The target is a HEAT repeat domain-containing protein from Pseudomonadota.

Target sequence: MNKIQLETPENIEQLKKDAGNKASYKCRFEAVEVLGGFQCQQSTDILFRLMINDKVYAVQELAFRKLQAFGEDVKLPKKKKGHLVKDINKVLGKVRNSLPDNFSSAEFNDKFQTMYPIEHDIYSFEKRNNFDKWVSDVLKSLPKK

Starting minibinder sequence: MEEILRILRYLRSIVERIQDVLFGRMRELQRAEESEENDREFDFLFRIADEADDIEDFLIQQIRRVREIIENQ

Predicted starting complex, target first:
């Protein structure tokens, strides 16, 4: 997509919903790609909010690049480290405590996504291929259930 | 549980209005001439916007949980 249109897209309400989908950074990222093709007030407002507030850096950076392509004089905030989700270790402990003692990594991942979809989305991006190792390391450091 | 759901949705709408105001002002500050005063205001609003987003996340989660309880009655 290398053309920027000035009209509001007909599906702007669906794009707004997709851009606000806190359970899927991939959905938000795809929405940002489309919104970046339509230089209008609603796209600009959505992109600016994602650039500032989204907890997945890839979404923030893409929103920033789209705003720059619109000619906006914007500044990407510094990447936050160590504070993605408050008390994430407690969240992982609660997921563990909801499972039988012999749970698999797959069972944990499914339960985590079900119980805490927003937190799961954030860390599925942040940890990516290291997700299972990260979970294992945190759970070893917590008190037993 | 229906009343709790209605109240949670109302609270979420209030948070969204606060966010609209915060982002509107933050965008004005990015367009403005750089100054120590403007940078301090932006940093203050940025922290508030970050906390508002955490509150919205909490409300989204509670709305989902309450809806699931209602649907399983």
């Amino acid at each position: 997509m290398n053309k920027i249109q000035l009209e509001t897209p007909e599906n702007i309400e669906q794009l707004k919903k997709d851009a606000g989908n806190k359970a899927s950074y991939k959905c938000r990222f795809e929405a940002v790609e489309v919104l970046g093709g339509f230089q209008c007030q609603q796209s600009t407002d959505i992109l600016f909010r994602l650039m500032i507030n989204d907890k997945v850096y890839a979404v923030q950076e893409l929103a920033f690049r789209k705003l720059q392509a619109f000619g906006e004089d914007v500044k990407l905030p510094k990447k936050k480290k160590g504070h993605l989700v408050k008390d994430i270790n407690k969240v992982l402990g609660k997921v563990r405590n909801s499972l039988p003692d012999n749970f698999s990594s797959a069972e944990f991942n499914d339960k985590f996504q079900t119980m805490y979809p927003i937190e799961h989305d954030i860390y599925s991006f942040e940890k990516r291929n290291n997700f299972d190792k990260w979970v294992s390391d945190v759970l070893k450091s917590l008190p037993k259930k | 549980m229906e009343e709790i759901l209605r109240i949670l949705r109302y609270l979420r709408s209030i948070v969204e209005r606060i966010q609209d105001v915060l982002f509107g002002r933050m965008r004005e500050l990015q367009r403005a001439e750089e100054s120590e005063e403007n940078d301090r205001e932006f940093d203050f609003l940025f922290r508030i916007a970050d906390e508002a987003d955490d509150i919205e996340d909490f409300l989204i989660q509670q709305i989902r949980r309450v809806r699931e309880i209602i649907e399983n009655q």

All structures are computed rather than measured, so every effect on binding is a prediction.

## Trial 1

The Gln19Trp/Ile60Lys variant's predicted binding falls far below that of the starting design. Originally, binder Gln19 in helix 1 hydrogen-bonds to target Arg49, and Ile60 in helix 2 rests against target Lys22. The variant cannot be placed reliably, so its contacts are unknown, though tryptophan's bulk or repulsion between lysines could contribute.

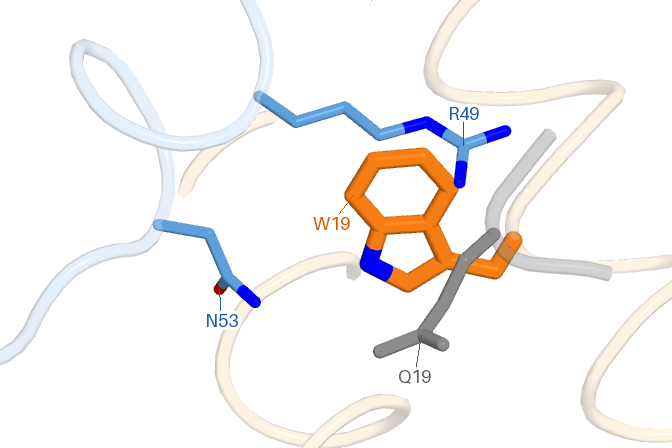
Gln19Trp near target Arg49 and Asn53, with the old side chain gray, the new one orange and target residues blue. Throughout, dashed lines are the polar contacts of just the one model drawn; the discussion ignores those that don't recur across predictions.

## Trial 2

Once Ala49Asn/Gln61Asn is introduced, the design is predicted to bind more tightly, and it becomes the running best. Both helix 2 positions previously only graze the target. Now binder Asn49 hydrogen-bonds to target Asn53, and binder Asn61 to target Glu119. Binder Asp53 also gains a hydrogen bond to target Asn53. Short amides appear to suit these polar partners, although neither swap can be credited alone.

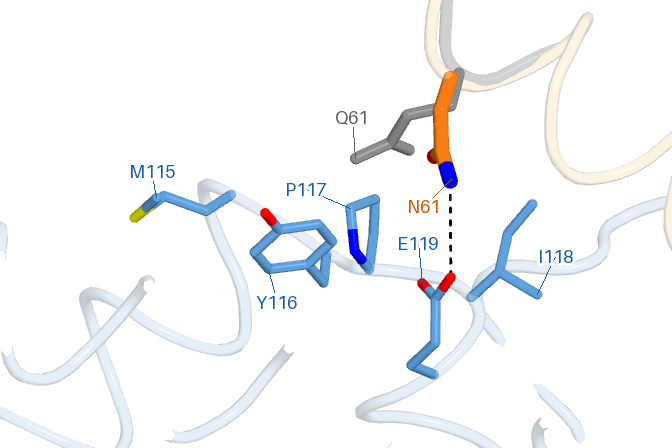
Gln61Asn beside target Met115, Tyr116, Pro117, Ile118 and Glu119.

## Trial 3

The predicted effect of Gln19Met/Arg64Ser on binding is unfavorable. Binder Arg64 in helix 2 hydrogen-bonds to the backbone of target Thr114 and Met115 and lies against Pro117, whereas serine here only skims Thr114. Binder position 19 brushes target Asn53 before and after. Contacts also lapse elsewhere, including binder Asp53's hydrogen bond, so the cost may be distributed.

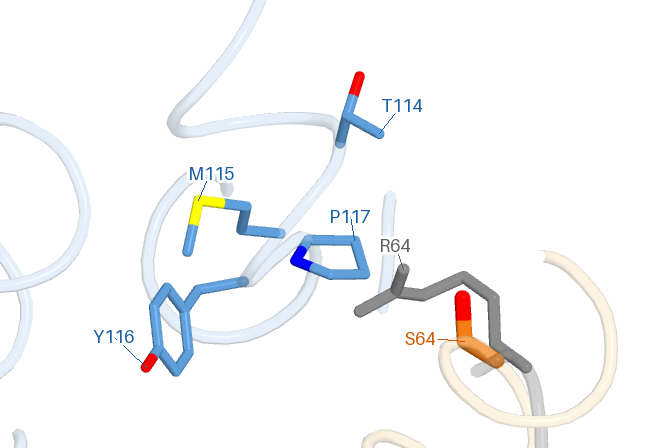
Arg64Ser beside target Thr114, Met115, Tyr116 and Pro117.

## Trial 4

Judged against the running best, Asp20Glu/Arg64Glu confers greatly diminished binding in the model. Binder Asp20 in helix 1 forms a salt bridge with target Arg49, which the longer glutamate fails to keep despite its identical charge. Binder Glu64, whose carboxylate cannot donate hydrogen bonds, loses the links to the target backbone and only grazes target Pro117.

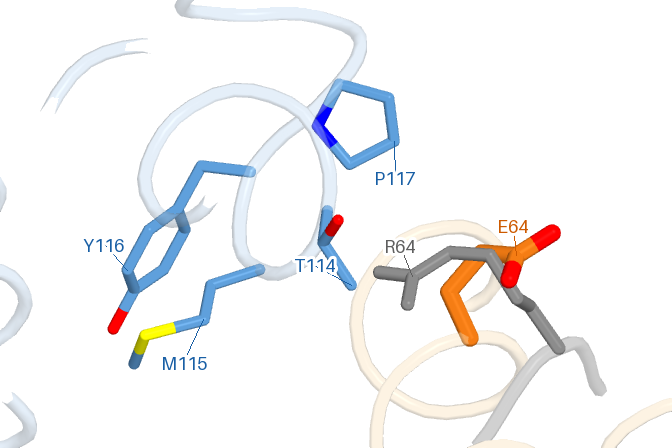
Arg64Glu near target Thr114, Met115, Tyr116 and Pro117.

## Trial 5

With Gln19Tyr/Gln30Arg, the binder's predicted hold on the target loosens sharply. In the running best, Gln19 makes little contact, while Gln30 in helix 1 lies against target Val74 and Lys75 and hydrogen-bonds to the latter's backbone. No dependable pose emerges for the variant, leaving crowding by tyrosine or repulsion between arginine and target Lys75 as conjecture.

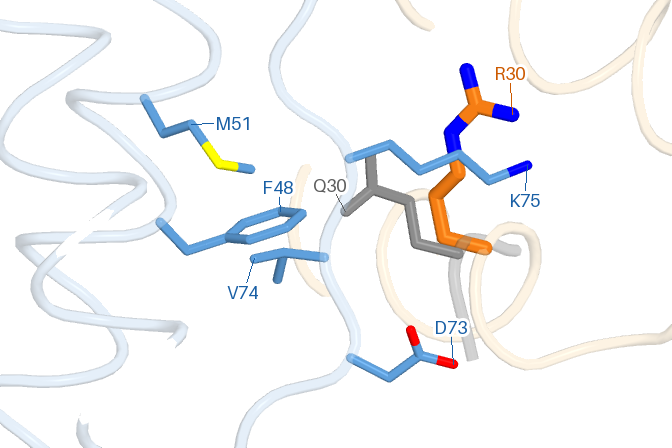
Gln30Arg among target Phe48, Met51, Asp73, Val74 and Lys75.

## Trial 6

With Glu16Asp/Arg64Tyr, the modeled complex seems more loosely bound. Binder Asp16 in helix 1 gains a salt bridge to target Arg49, where glutamate had no stable partner. Binder Tyr64 rests on target Ala23 and Pro117 but gives up arginine's hydrogen bonds to the target backbone, a loss that may outweigh the new bridge.

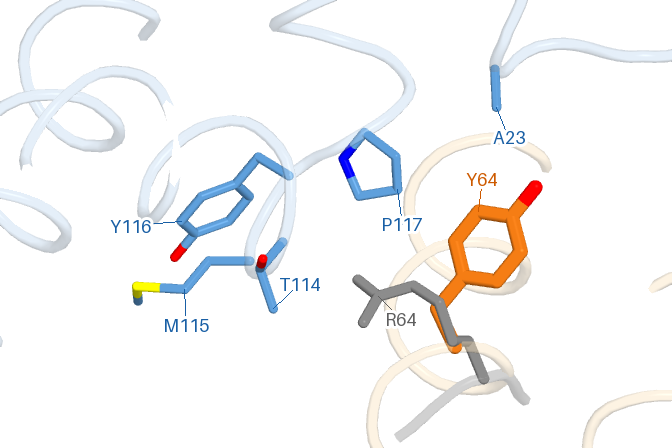
Arg64Tyr with target Ala23 and Thr114 through Pro117.

## Trial 7

The Met26Val/Glu56Val variant greatly underperforms the running best in predicted binding. In helix 1, Val26 retains methionine's contacts with target Phe48 and Ile52. In helix 2, Val56 forfeits glutamate's salt bridge to target Lys22. The missing charge may matter, as may placing two β-branched residues in helices, which generally accommodate them poorly.

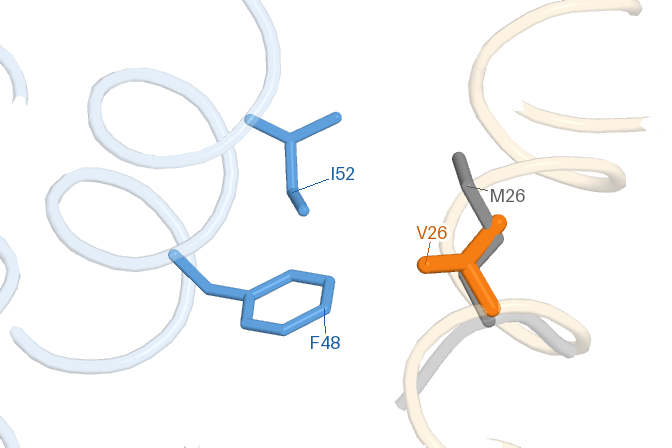
Met26Val against target Phe48 and Ile52.

## Trial 8

Once Gln30Tyr/Asp53Gln is introduced, the design is expected to be a much weaker binder. Its Asp53 in helix 2 previously bridges to target Lys22 and Lys55 and hydrogen-bonds to target Asn53. Neutral glutamine cannot form salt bridges, and tyrosine may fit poorly beside target Val74 and Lys75. The variant's placement is too uncertain to confirm either explanation.

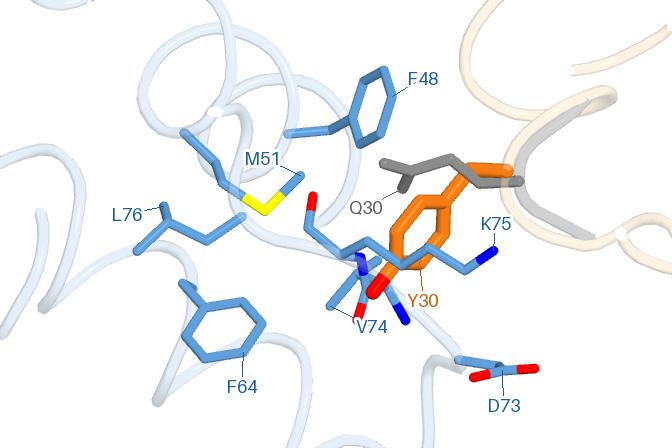
Gln30Tyr, laid onto the earlier design's pose, near target Phe48, Met51, Phe64 and Asp73 through Leu76.

## Trial 9

The computed effect of Arg31Tyr/Glu34His on binding is neutral, and the swaps are not kept. In helix 1, Tyr31 replaces a salt bridge to target Glu72 with a hydrogen bond, while loop position 34 stays at the fringe of target Lys75. Binder Arg27 loses its salt bridges, and the contacts do not explain why this is tolerated.

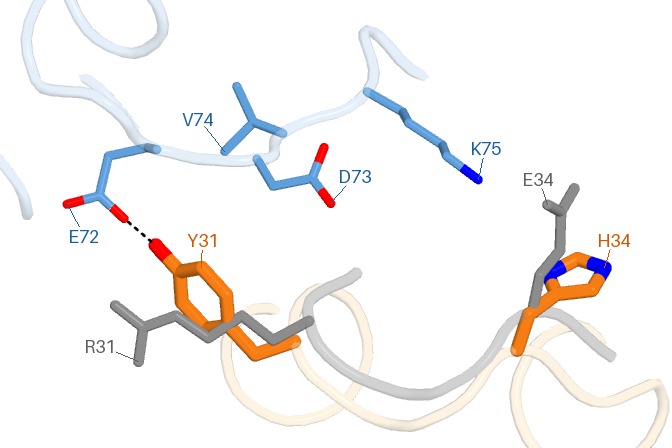
Arg31Tyr/Glu34His beside target Glu72 through Lys75.

## Trial 10

Judged against the running best, Arg27Thr/Asp53Asn confers much poorer predicted binding. Binder Thr27 in helix 1 still meets target Phe48 but lacks arginine's salt bridges to target Asp45 and Glu72. The binder's new Asn53 loses the bridges to target Lys22 and Lys55 and scarcely reaches the target's own Asn53. Removing charge pairs from both helices probably accounts for the drop.

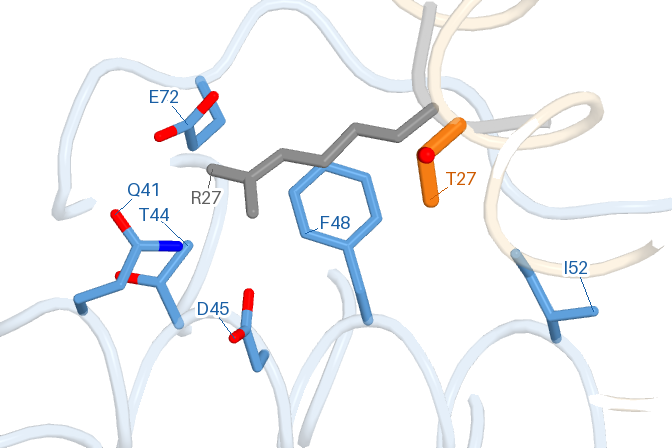
Arg27Thr near target Thr44, Asp45, Phe48 and Glu72.

## Trial 11

With Asp50Glu/Ile55Thr, the binder's modeled hold is essentially unchanged, and the running best stands. Both positions lie in helix 2. Glu50 preserves the salt bridge to target Lys80, whose flexible side chain may absorb the extra length, and binder position 55 has no lasting target contact in either form.

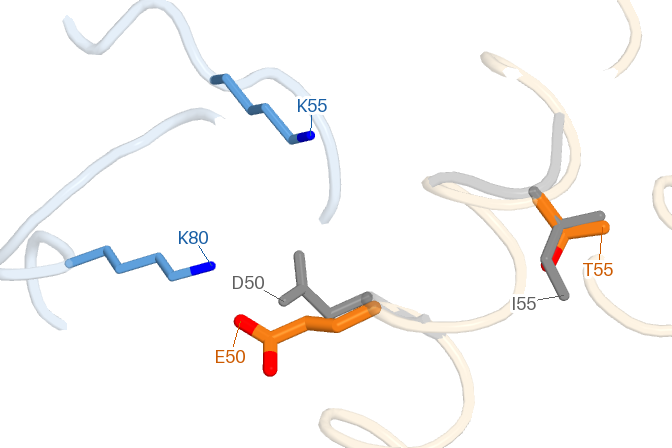
Asp50Glu/Ile55Thr with target Lys55 and Lys80.

## Trial 12

With Asp54Glu/Asp57Gln, the predicted complex seems more loosely bound. In helix 2, lengthening residue 54 redirects its salt bridge from target Lys55 to Lys86. Binder Gln57 remains against target Ile118 but loses the bridge to target Lys22. Together the swaps draw negative charge away from target Lys22 and Lys55, a plausible cause.

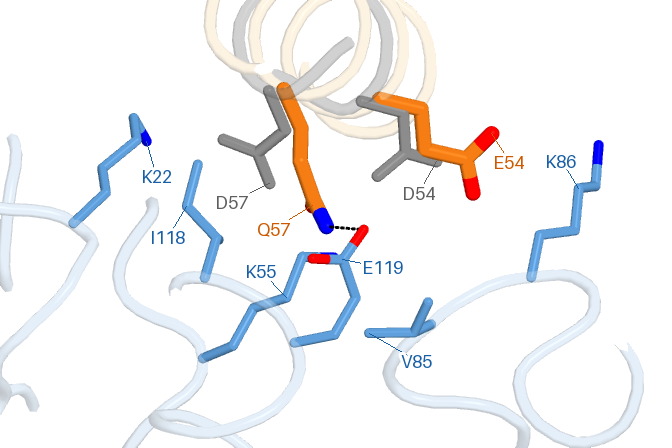
Asp54Glu/Asp57Gln among target Lys22, Lys55, Lys86 and Ile118.

## Trial 13

The Phe23Gln/Arg27Val variant underperforms the running best in computed binding. Binder Phe23 in helix 1 covers target Phe48, Arg49, Ile52 and Asn53, and polar glutamine keeps all but Phe48. Binder Val27 touches that ring but cannot pair with target Asp45 or Glu72. Binder Met26 and Phe46 also lose contacts, suggesting both hydrophobic and electrostatic costs.

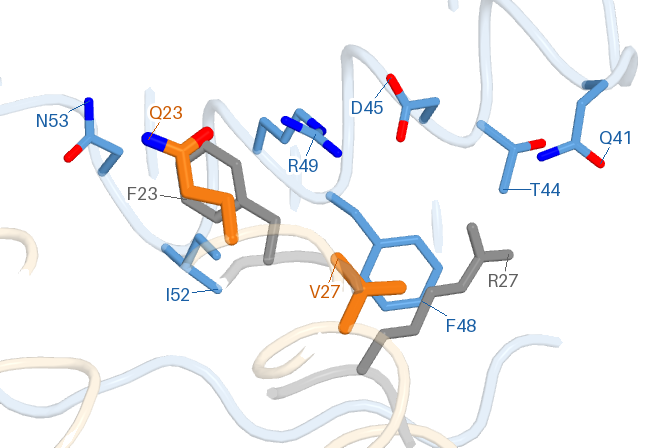
Phe23Gln/Arg27Val facing target Asp45, Phe48, Arg49, Ile52 and Asn53.

## Trial 14

Once Arg27Ile/Asp53Tyr is introduced, predicted binding becomes far weaker. Binder Ile27 sits against target Phe48 and Ile52, and binder Tyr53 retains the hydrogen bond to target Asn53. The salt bridges of both original residues disappear, however, and nonpolar contact apparently does not compensate.

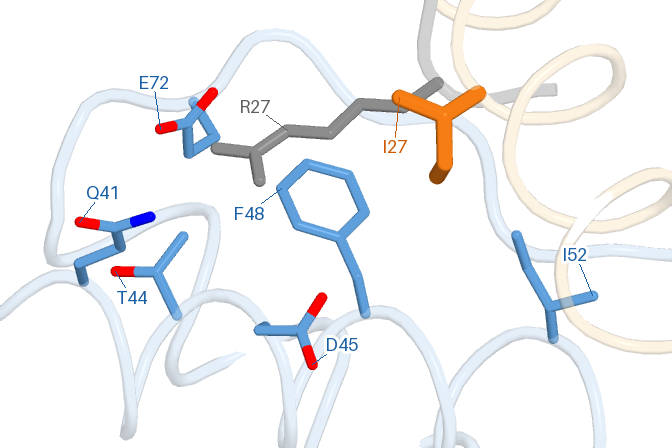
Arg27Ile near target Asp45, Phe48, Ile52 and Glu72.

## Trial 15

The predicted effect of Phe23Leu/Arg64Ser on binding is favorable, and both swaps join the running best. Binder Leu23 releases target Asn53 but stays against Phe48, Arg49 and Ile52. Binder Ser64 loses the bond to target Met115 yet, unlike in trial 3, keeps the Thr114 backbone hydrogen bond and Pro117 contact.

Nearby, binder Asn61 gains packing and a backbone hydrogen bond with target Ile118, and binder Glu68 pairs with target Lys111, although some contacts elsewhere lapse. Smaller side chains may let helix 2 settle closer. Because Arg64Ser also appears in a losing pair, its accompanying swap evidently matters.

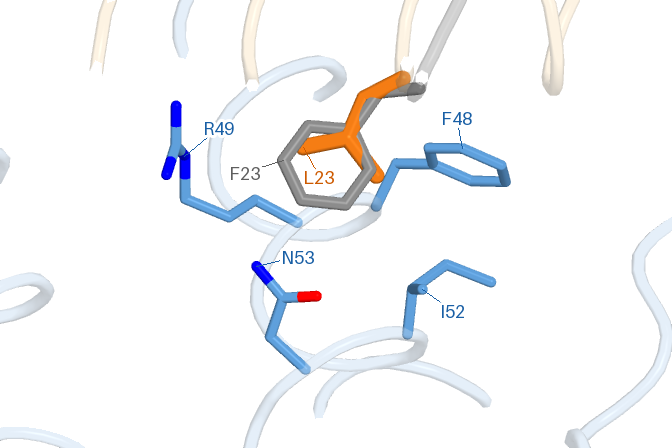
Phe23Leu against target Phe48, Arg49, Ile52 and Asn53.

## Trial 16

Judged against the running best, Asp50Glu/Arg65Leu confers no appreciable change in predicted binding and is not retained. Binder Glu50 again keeps the bridge to target Lys80, while position 65 in helix 2 only skims target Thr114 with either residue. Binder Glu68 loses its bridge to target Lys111 without evident net cost.

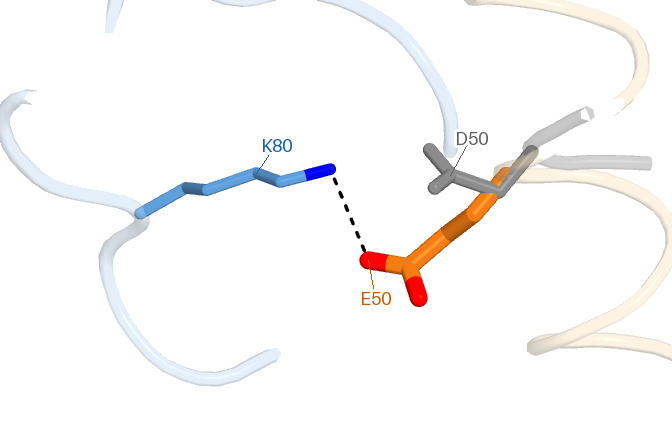
Asp50Glu beside target Lys80.

## Trial 17

With Glu16Asp/Phe42Tyr, the binder's predicted hold tightens, and the variant becomes the running best. Binder position 16 exchanges a backbone hydrogen bond to target Arg49 for a salt bridge, while position 42 in helix 2 remains marginal, now grazing target Phe48 as well as Ile52. Binder Glu34 and Asp50 lose their bridges to target Lys75 and Lys80. The new charge pair plausibly helps, but it is not tested alone and does not rescue the variant in trial 6.

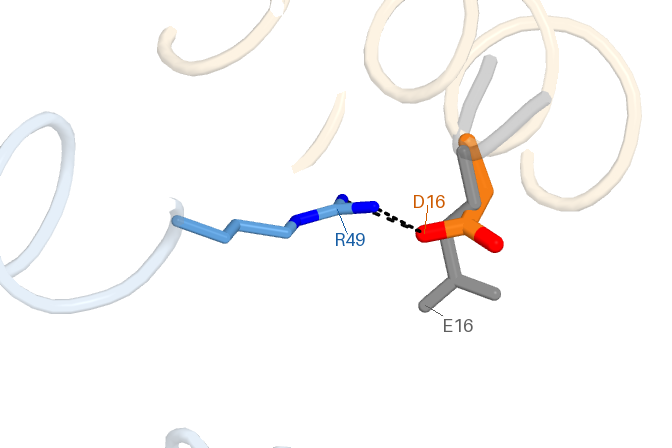
Glu16Asp beside target Arg49.

## Final design and target preferences

The overall best design carries Glu16Asp/Phe23Leu/Phe42Tyr/Ala49Asn/Gln61Asn/Arg64Ser. Its predicted binding is far better than that of the starting design, and its interface is modeled with confidence.

Final sequence: MEEILRILRYLRSIVDRIQDVLLGRMRELQRAEESEENDREYDFLFRINDEADDIEDFLINQISRVREIIENQ

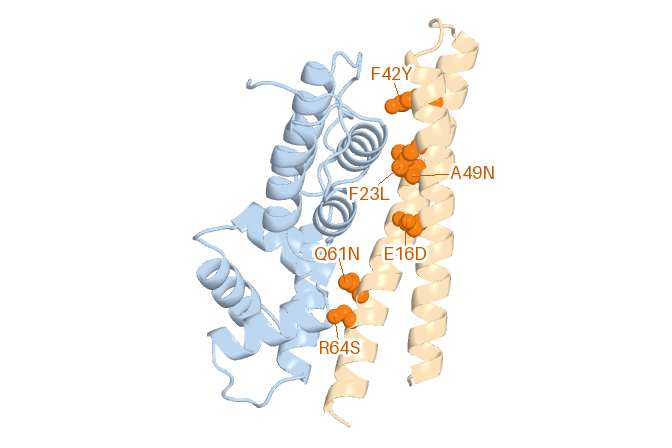
The final complex, with the target pale blue, the binder pale orange and side chains that differ from the start as orange spheres.

The predictions favor a nonpolar center surrounded by complementary charges. Binder Leu23, Met26 and Phe46 cover the target's Phe48 and Ile52 patch, and position 23 need not be aromatic. Acidic binder residues at 53, 54, 56 and 57 engage the target's Lys22 and Lys55 pair, while aspartates at 16 and 20 meet target Arg49. Binder Arg27 supplies the positive charge for target Asp45 and Glu72. Short polar side chains complete the interface, with binder Asn49 bonding to target Asn53, Asn61 to target Ile118 and Glu119, and Ser64 to the backbone of target Thr114.

Because every swap is tested in a pair, the liabilities are inferred. The predictions disfavor variants that remove the charge at binder positions 27, 53, 56 or 57, put large aromatics at 19, enlarge Gln30, or place glutamate or tyrosine at 64. The swaps tried at binder positions 31, 34, 50, 55 and 65 appear tolerated but bring no predicted gain.